# Fitting an antibody to the aromatic face of a cold-shock domain

A tryptophan sits on a strand of our target, a CSD domain-containing protein from Sphingobacteriaceae. Two phenylalanines and a tyrosine join it in an aromatic patch, bordered by loops with charged, polar and hydrophobic side chains. The binder is an antibody Fv.

Target sequence: MYTGVIKWYNPIRGFGFIAPDGGKEMVYADNQKLIGIYRRSLVVGTKVRFDLEQGQVGCQATNIVVLNMGFD

Starting design: VH: QVQLVQSGAEVKKPGASVKVSCKAFGYISTDYFIHWVRQAPGQGLEWVGWIFIYLGFARYAQKFQGRVTMTRDTSISTAYMELSRLRSDDTAVYYCARLPFKPDDDPESWGQGTMVTVSS VL: DIQMTQSPSSVSASVGDRVTIACQASQYISNKLNWYQQRPGKAPQLLIYAASNLESGVPSRFSGSGSGTDFTLTINSLQPEDFATYYCQQSKIVPFTFGGGTKLEIK

Predicted complex (target, then binder):
Amino acid sequence: MYTGVIKWYNPIRGFGFIAPDGGKEMVYADNQKLIGIYRRSLVVGTKVRFDLEQGQVGCQATNIVVLNMGFD
Amino acid sequence: QVQLVQSGAEVKKPGASVKVSCKAFGYISTDYFIHWVRQAPGQGLEWVGWIFIYLGFARYAQKFQGRVTMTRDTSISTAYMELSRLRSDDTAVYYCARLPFKPDDDPESWGQGTMVTVSS
Amino acid sequence: DIQMTQSPSSVSASVGDRVTIACQASQYISNKLNWYQQRPGKAPQLLIYAASNLESGVPSRFSGSGSGTDFTLTINSLQPEDFATYYCQQSKIVPFTFGGGTKLEIK
């Protein structure tokens, strides 16, 4: 249950890094851990919610959800 | 084909710092990791940390936390590892390496190693 | 940290022999295990990744097996160039710890 912003993403290699809110260390993000399919591109600045797990590159994101700007 | 070339051997006194360089040659984007691994004479391999070149973001083994800093200069395709407050048990060959991140990542490559000797 | 225990620490063998090297992790690492070969005076080279996948250019006489905590490197029909030190490494949890090594020597 963390939030952050996509810092870098390469759609061809299928991974990127999240800058967590609150100044925590950046977190590796694999696109296979993305929940839901929106027609939005993952770009630098996209807001996300995620959980943490241990993986091959250390602490990494899982259950990644793109956060939409809501109405109201 | 990637080739990694490291800086030359260093002799240091306890308490000093050392900075080892690792220059990459070949066609490479900046979206890769460089690992640093060391080996004391007659001993096994020890992982020190990695740096993601594009962002300069690094992770270190706990025993080196606070003494190691990994940086890079993408304009000259060079990674650096700096180890401070050296002591005699830091004497080792230090390797930089590109290791496969996923099955479809770039090929493995190792630098030739840099001998760092810490003696009083 | 995950401790990696290699056995034996050394083995003497002849060209043509079959050699088996074991590696045990102190906790579950799935298939996140690599095997490296290091010849004297040289940098290590990756042989096997993800427990059983041969790296490009590695001879088929090398094979890896295992999952979870127990892993094996097998070398069939040893060649003169295979006399080296072999290391396992877990790649599941930082720090990516290595085993203590197995030195393979000519009998």
């Amino acid at each position: 249950m963390y939030t952050g912003v996509i810092k870098w993403y390469n759609p061809i290699r299928g991974f990127g890094f999240i800058a967590p809110d609150g100044g925590k260390e950046m977190v590796y993000a694999d696109n296979q851990k993305l929940i839901g399919i929106y027609r939005r591109s993952l770009v630098v600045g996209t807001k996300v919610r995620f959980d943490l797990e241990q993986g091959q590159v250390g602490c990494q994101a899982t259950n990644i959800v793109v956060l939409n700007m809501g109405f109201d | 084909q990637v080739q990694l070339v490291q800086s030359g051997a260093e002799v240091k006194k306890p308490g000093a710092s050392v900075k080892v360089s690792c220059k990459a040659f070949g066609y490479i984007s900046t979206d890769y990791f460089i690992h640093w691994v060391r080996q004391a004479p007659g001993q096994g391999l020890e992982w020190v940390g990695w740096i993601f070149i594009y962002l300069g973001f690094a992770r270190y083994a706990q025993k080196f936390q606070g003494r190691v800093t990994m940086t890079r200069d993408t304009s000259i395709s060079t990674a650096y590892m700096e180890l401070s407050r050296l002591r005699s048990d830091d004497t080792a060959v230090y390797y930089c390496a590109r290791l496969p991140f996923k099955p479809d990542d770039d090929p493995e490559s190792w630098g030739q190693g840099t001998m760092v000797t810490v003696s009083s | 940290d995950i401790q990696m225990t290699q056995s034996p620490s050394s083995v003497s063998a002849s060209v043509g022999d079959r050699v088996t090297i074991a590696c045990q992790a102190s906790q579950y690492i799935s298939n996140k295990l690599n095997w490296y070969q290091q010849r004297p005076g040289k940098a290590p080279q990756l042989l096997i990744y993800a427990a059983s996948n041969l790296e490009s250019g590695v001879p088929s006489r090398f094979s890896g097996s295992g999952s979870g905590t127990d892993f094996t490197l097998t070398i069939n029909s040893l060649q003169p160039e295979d006399f080296a030190t072999y290391y396992c490494q877990q790649s599941k949890i930082v720090p990516f710890t290595f085993g203590g090594g197995t030195k393979l020597e000519i009998k």

Numbering runs sequentially along each chain and follows no antibody scheme. Binder residues are labelled heavy or light, and all others belong to the target. The structures and binding effects here may be plausible, but all are computed and none is measured. Each trial starts from the baseline, the best design so far.

## 1. Heavy p.Asp31Glu

Heavy Asp31, in CDR-H1, lies against Trp8 and Arg13, hydrogen-bonds to Asn10, and holds Arg13 through a salt bridge and a backbone hydrogen bond. Predicted binding after p.Asp31Glu is stronger, and the variant becomes the baseline.

Glutamate keeps the Trp8 contact and both hydrogen bonds but gives up the salt bridge and packing with Arg13. These contacts do not explain the gain.

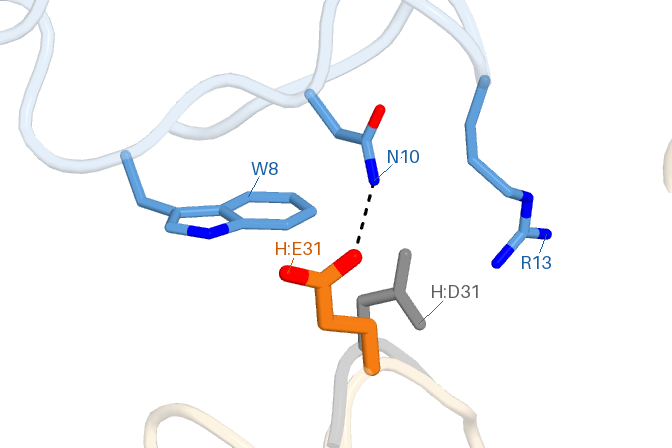
Heavy p.Asp31Glu, with the old side chain gray, the new one orange, and target Trp8, Asn10 and Arg13 blue. Here and below, any dashes link polar atoms that lie close in one sampled model; the text counts only contacts that most of the models share.

## 2. Heavy p.Lys102Trp / light p.Lys32Gln

Heavy Lys102, in CDR-H3, forms a salt bridge with Asp30, while light Lys32, in CDR-L1, has no lasting target contact. The pair is predicted to make the binder far inferior to the baseline and is dropped.

Neither new residue can be placed reliably. Trading a charge pair for a bulky ring is a plausible cause, though the light mutation may contribute.

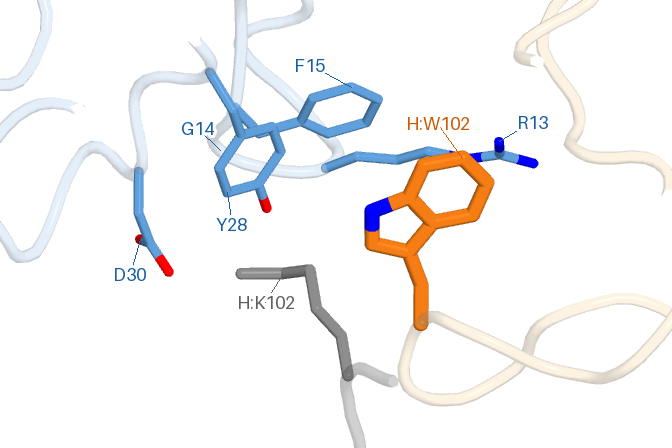
Heavy p.Lys102Trp near target Arg13, Phe15, Tyr28 and Asp30.

## 3. Heavy p.Pro100Arg

Heavy Pro100, in CDR-H3, makes no consistent contact with the target. In the prediction, arginine seems to leave complex formation about unchanged, so the baseline stays.

Arginine finds no partner either. Elsewhere, heavy Phe33 and Trp50 gain contacts while heavy Glu31 and Phe101 lose some, shifts that may cancel out.

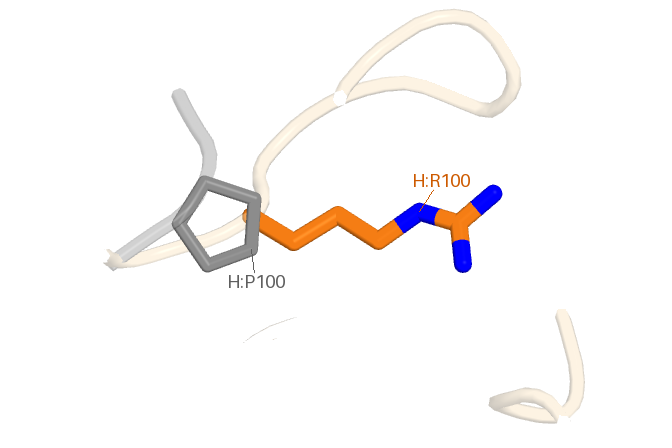
Heavy p.Pro100Arg, with no target residue near enough to draw.

## 4. Heavy p.Phe52Leu / light p.Phe96Thr

Heavy Phe52, in CDR-H2, spans Trp8, Phe15 and Phe17, and light Phe96, in CDR-L3, rests on Gln56. The variant is modelled to engage the target less strongly than the baseline and is set aside.

Leucine reaches only Phe17, and threonine loses hold of Gln56. Both smaller side chains probably cover less surface, but their effects cannot be separated.

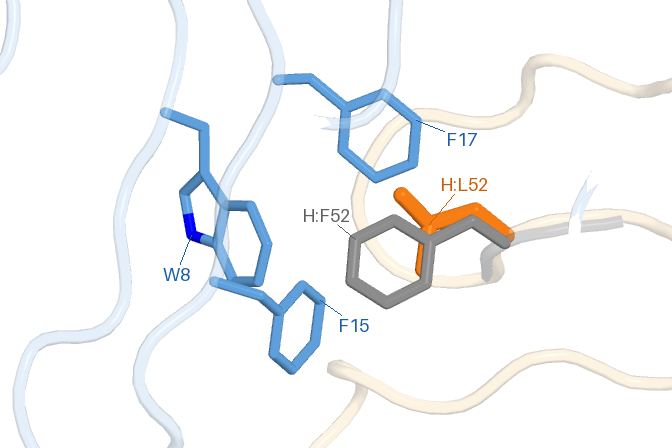
Heavy p.Phe52Leu beside target Trp8, Phe15 and Phe17.

## 5. Heavy p.Phe101Tyr

Heavy Phe101, in CDR-H3, contacts Tyr28, Gln56 and Val57, with a backbone hydrogen bond to Gln56. With tyrosine, the binder is expected to bind less avidly, so phenylalanine stays.

Tyrosine only grazes Gln56, although heavy Pro103 now meets Phe15 and Tyr28. The added hydroxyl may lack room or a partner, unseating the ring.

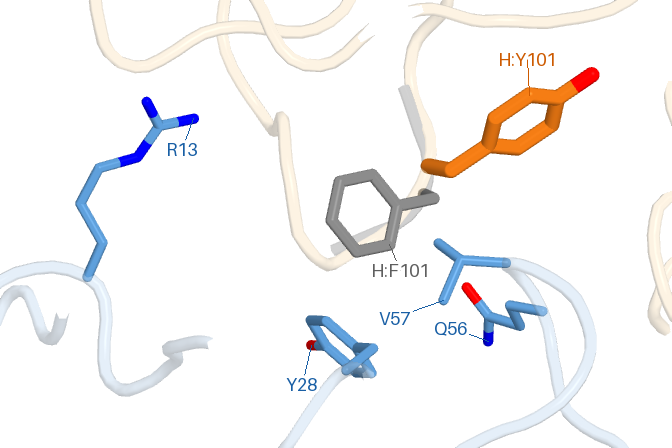
Heavy p.Phe101Tyr with target Arg13, Tyr28, Gln56 and Val57.

## 6. Light p.Ser91Ala

Light Ser91, in CDR-L3, just brushes Gln56. Computed binding after p.Ser91Ala is weaker, and the baseline holds.

Alanine has no stable contact, and heavy Phe101 slips off Tyr28 and Gln56, while heavy Asp106 gains a salt bridge to Arg13. Serine's small polar side chain may help position the neighboring loops.

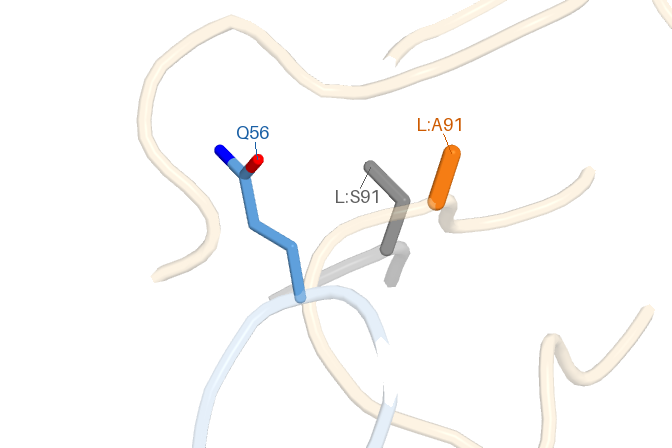
Light p.Ser91Ala next to target Gln56.

## 7. Light p.Phe96His

Light Phe96 leans on Gln56. Histidine is predicted to make the binder superior to the baseline and is carried forward.

The new ring hydrogen-bonds to the Gln56 backbone. Among other shifts, heavy Trp50 reaches Gln56 and heavy Phe57 reaches Val57. Histidine probably suits this loop by combining a ring's reach, which threonine lacks, with a polar group, which phenylalanine lacks.

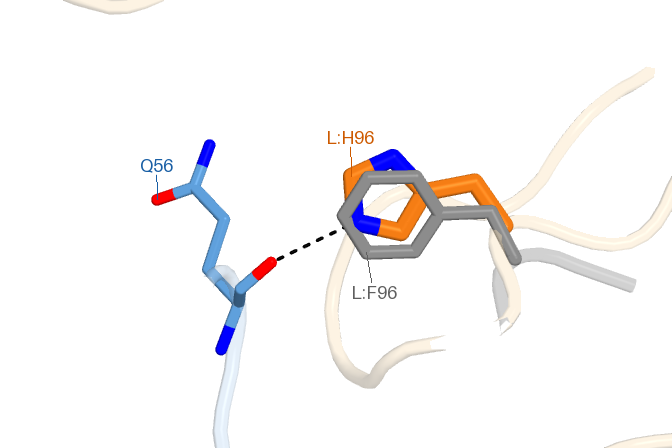
Light p.Phe96His next to target Gln56.

## 8. Heavy p.Glu31Asp

Heavy Glu31 now lies on Trp8, hydrogen-bonds to Trp8 and Asn10, and makes a backbone hydrogen bond to Arg13. Returning to aspartate seems, in the model, to disfavor complex formation, so glutamate remains.

Aspartate restores the Arg13 salt bridge but loses the hydrogen bond to Trp8, and the recent heavy Trp50 and Phe57 contacts disappear. As in trial 1, the longer acid may fit these surroundings better.

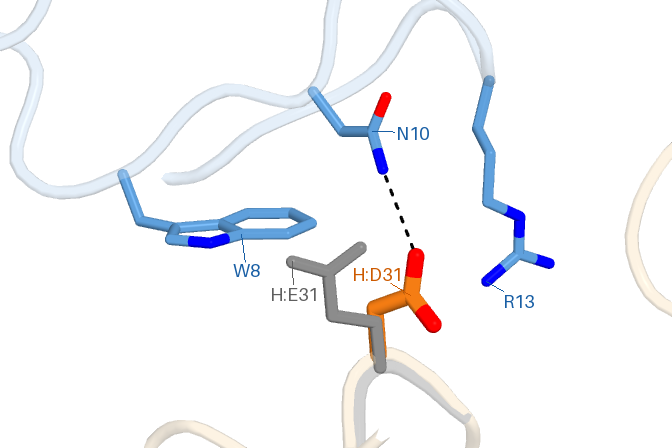
Heavy p.Glu31Asp with target Trp8, Asn10 and Arg13.

## 9. Heavy p.Tyr54Leu / heavy p.Lys102Asn

Heavy Tyr54, in CDR-H2, touches Trp8, while heavy Lys102 lies against Phe15 and pairs with Asp30. The variant is predicted to engage the target far less strongly than the baseline and is discarded.

Leucine still meets Trp8, but asparagine merely skims Tyr28 and Gln56. As in trial 2, the missing salt bridge is a likely culprit, though neither trial changes the lysine alone.

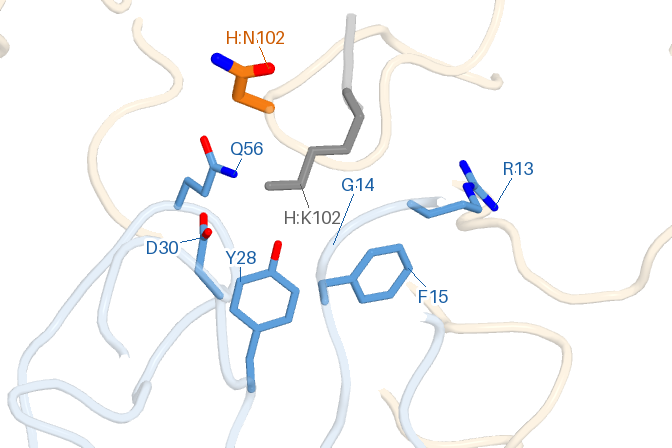
Heavy p.Lys102Asn near target Phe15, Tyr28, Asp30 and Gln56.

## 10. Heavy p.Phe57Leu / light p.Val94Leu

Heavy Phe57, in CDR-H2, covers Phe17, Met26 and Val57. Light Val94, in CDR-L3, contacts Val57 and Gly58 and shares a backbone hydrogen bond with Gly55. The binder with both leucines is expected to bind more avidly and becomes the baseline.

Heavy Leu57 keeps Phe17 and Met26, and light Leu94 keeps Val57 and Gly58. Heavy Trp50 and Arg59 gain hydrogen bonds to the backbones of Val57 and Met26, respectively. Either leucine, or both, may let the interface settle more comfortably.

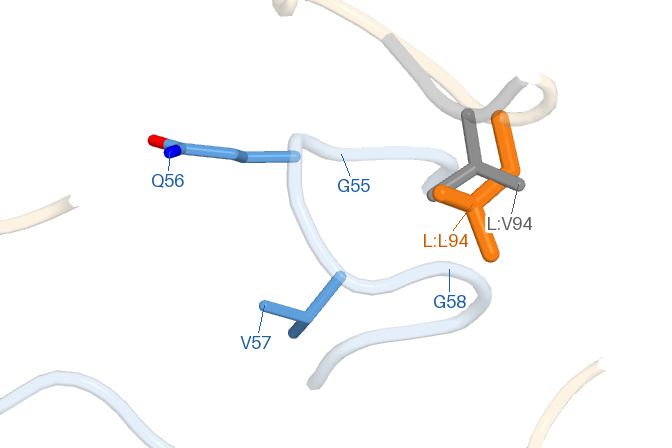
Light p.Val94Leu along target Gly55, Gln56, Val57 and Gly58.

## 11. Light p.Ser91Leu / light p.Leu94Tyr

Light Ser91 sits at the fringe of Gln56, and light Leu94 rests on Val57 and Gly58. Modelled binding after these mutations is much weaker, so neither is kept.

The contacts offer little explanation: they persist, and light Tyr94 even regains the backbone bond with Gly55. The added bulk might strain CDR-L3.

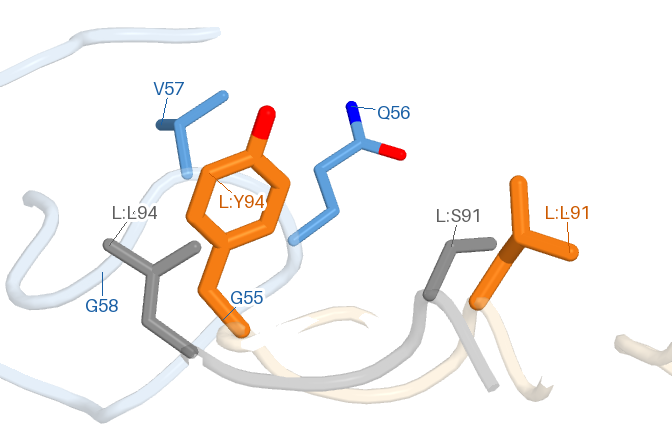
Light p.Ser91Leu / light p.Leu94Tyr along target Gly55, Gln56, Val57 and Gly58.

## 12. Heavy p.Phe101Leu / light p.His96Phe

Heavy Phe101 touches Phe15, Tyr28, Gln56 and Val57, while light His96 lies against Gln56 and bonds to its backbone. The pair leaves predicted binding roughly on par with the baseline, which stays.

Leucine retains all but Val57. Phenylalanine loses the hydrogen bond, but light Leu94 adds contacts with Gly55 and Gln56, perhaps compensating. Leucine appears tolerable, at least in this pairing.

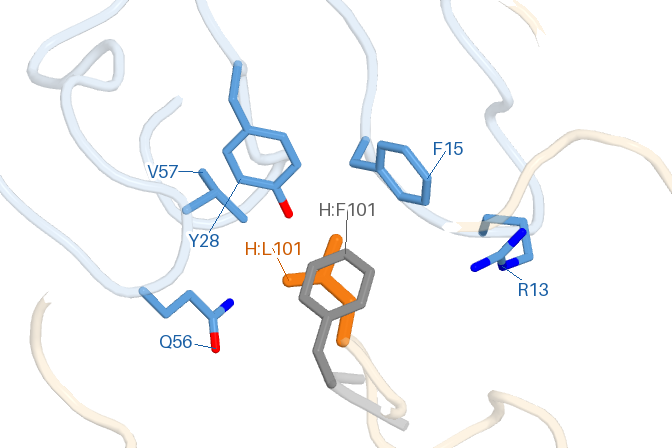
Heavy p.Phe101Leu among target Phe15, Tyr28, Gln56 and Val57.

## 13. Heavy p.Glu31Asp / heavy p.Tyr54Glu

Heavy Glu31 and heavy Tyr54 both touch Trp8, and the glutamate hydrogen-bonds to Trp8, Asn10 and Arg13. Relative to the baseline, the pair is computed to favor complex formation, and both mutations are kept.

Heavy Asp31 trades its hydrogen bond to Trp8 for packing and a salt bridge with Arg13, while heavy Glu54 still meets Trp8. Since aspartate alone fares worse in trial 8, the gain may come from heavy Glu54 or the combination, though the baseline has also changed.

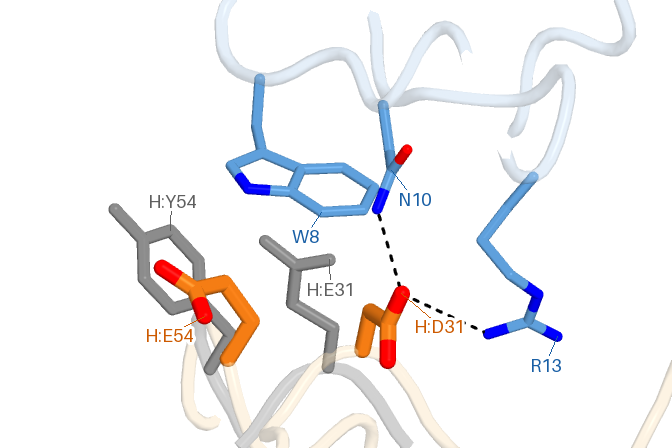
Heavy p.Glu31Asp / heavy p.Tyr54Glu with target Trp8, Asn10 and Arg13.

## 14. Heavy p.Leu55Asp

Heavy Leu55, in CDR-H2, nestles among Trp8, Phe17 and Met26. The aspartate variant is predicted to engage the target far less strongly, so leucine stays.

Aspartate makes only glancing contact with Phe17. A charge is costly to strip of water, and this hydrophobic cluster probably offers nothing in return.

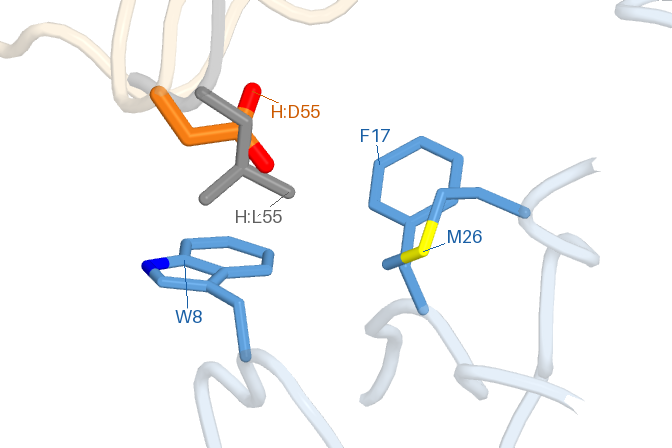
Heavy p.Leu55Asp beside target Trp8, Phe17 and Met26.

## 15. Heavy p.Asp31Gln / heavy p.Phe101Asn

Heavy Asp31 engages Trp8, Asn10 and Arg13, and heavy Phe101 spans Phe15, Tyr28, Gln56 and Val57. With both mutations, the binder is expected to bind far less avidly, and the baseline stands.

Glutamine keeps Trp8 and Asn10 but loses Arg13. Asparagine touches Val57 and makes a backbone hydrogen bond to Gln56, leaving both aromatic rings. Lost charge and lost hydrophobic packing could each contribute.

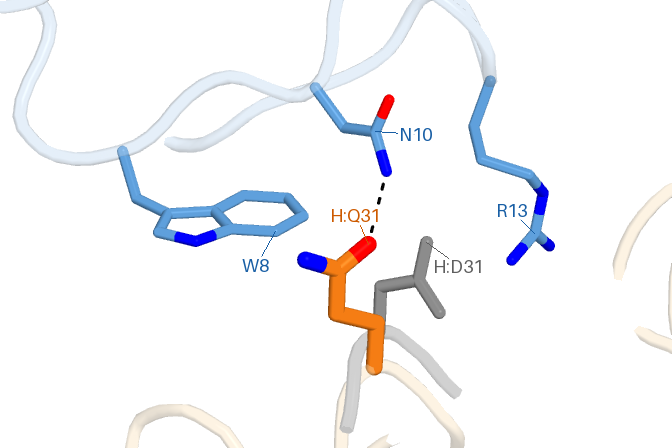
Heavy p.Asp31Gln with target Trp8, Asn10 and Arg13.

## What this target wants

The best design comes from trial 13 and is predicted to bind far better than the start. It carries heavy p.Tyr54Glu / heavy p.Phe57Leu / light p.Val94Leu / light p.Phe96His, with heavy Asp31 restored.

Final design: VH: QVQLVQSGAEVKKPGASVKVSCKAFGYISTDYFIHWVRQAPGQGLEWVGWIFIELGLARYAQKFQGRVTMTRDTSISTAYMELSRLRSDDTAVYYCARLPFKPDDDPESWGQGTMVTVSS VL: DIQMTQSPSSVSASVGDRVTIACQASQYISNKLNWYQQRPGKAPQLLIYAASNLESGVPSRFSGSGSGTDFTLTINSLQPEDFATYYCQQSKILPHTFGGGTKLEIK

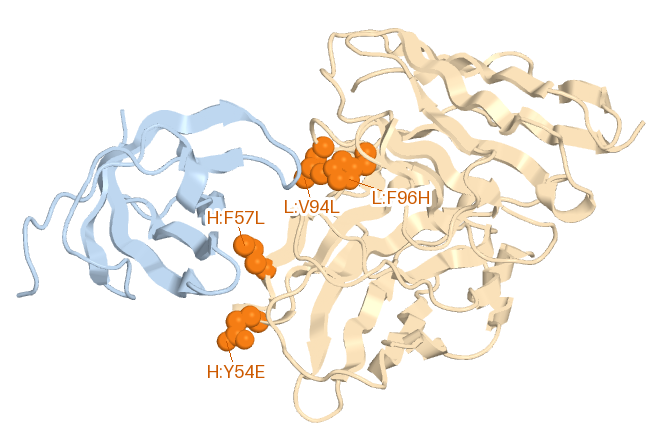
The final complex, with the target pale blue, the binder pale orange, and side chains that differ from the start as orange spheres.

The predictions favor hydrophobic cover for the aromatic patch and Met26: heavy Phe52, Leu55, Leu57 and Phe101, with leucine a possible substitute at the last. Around the patch they favor complementary charges, with heavy Lys102 facing Asp30, heavy Arg59 facing Glu25, and an acid at heavy 31 near Arg13. Glutamate is the preferred acid alongside heavy Tyr54, while the best design pairs heavy Asp31 with heavy Glu54. Along the target's Gln56 loop, they favor light Ser91, a medium aliphatic residue at light 94, and hydrogen-bonding light His96.

The clearest things to avoid in the predictions are aspartate at heavy 55, tyrosine at heavy 101 and alanine at light 91. Paired mutations also caution, less decisively, against replacing heavy Lys102, shrinking heavy Phe52, putting amides at heavy 31 and 101, or enlarging light 91 and 94 together.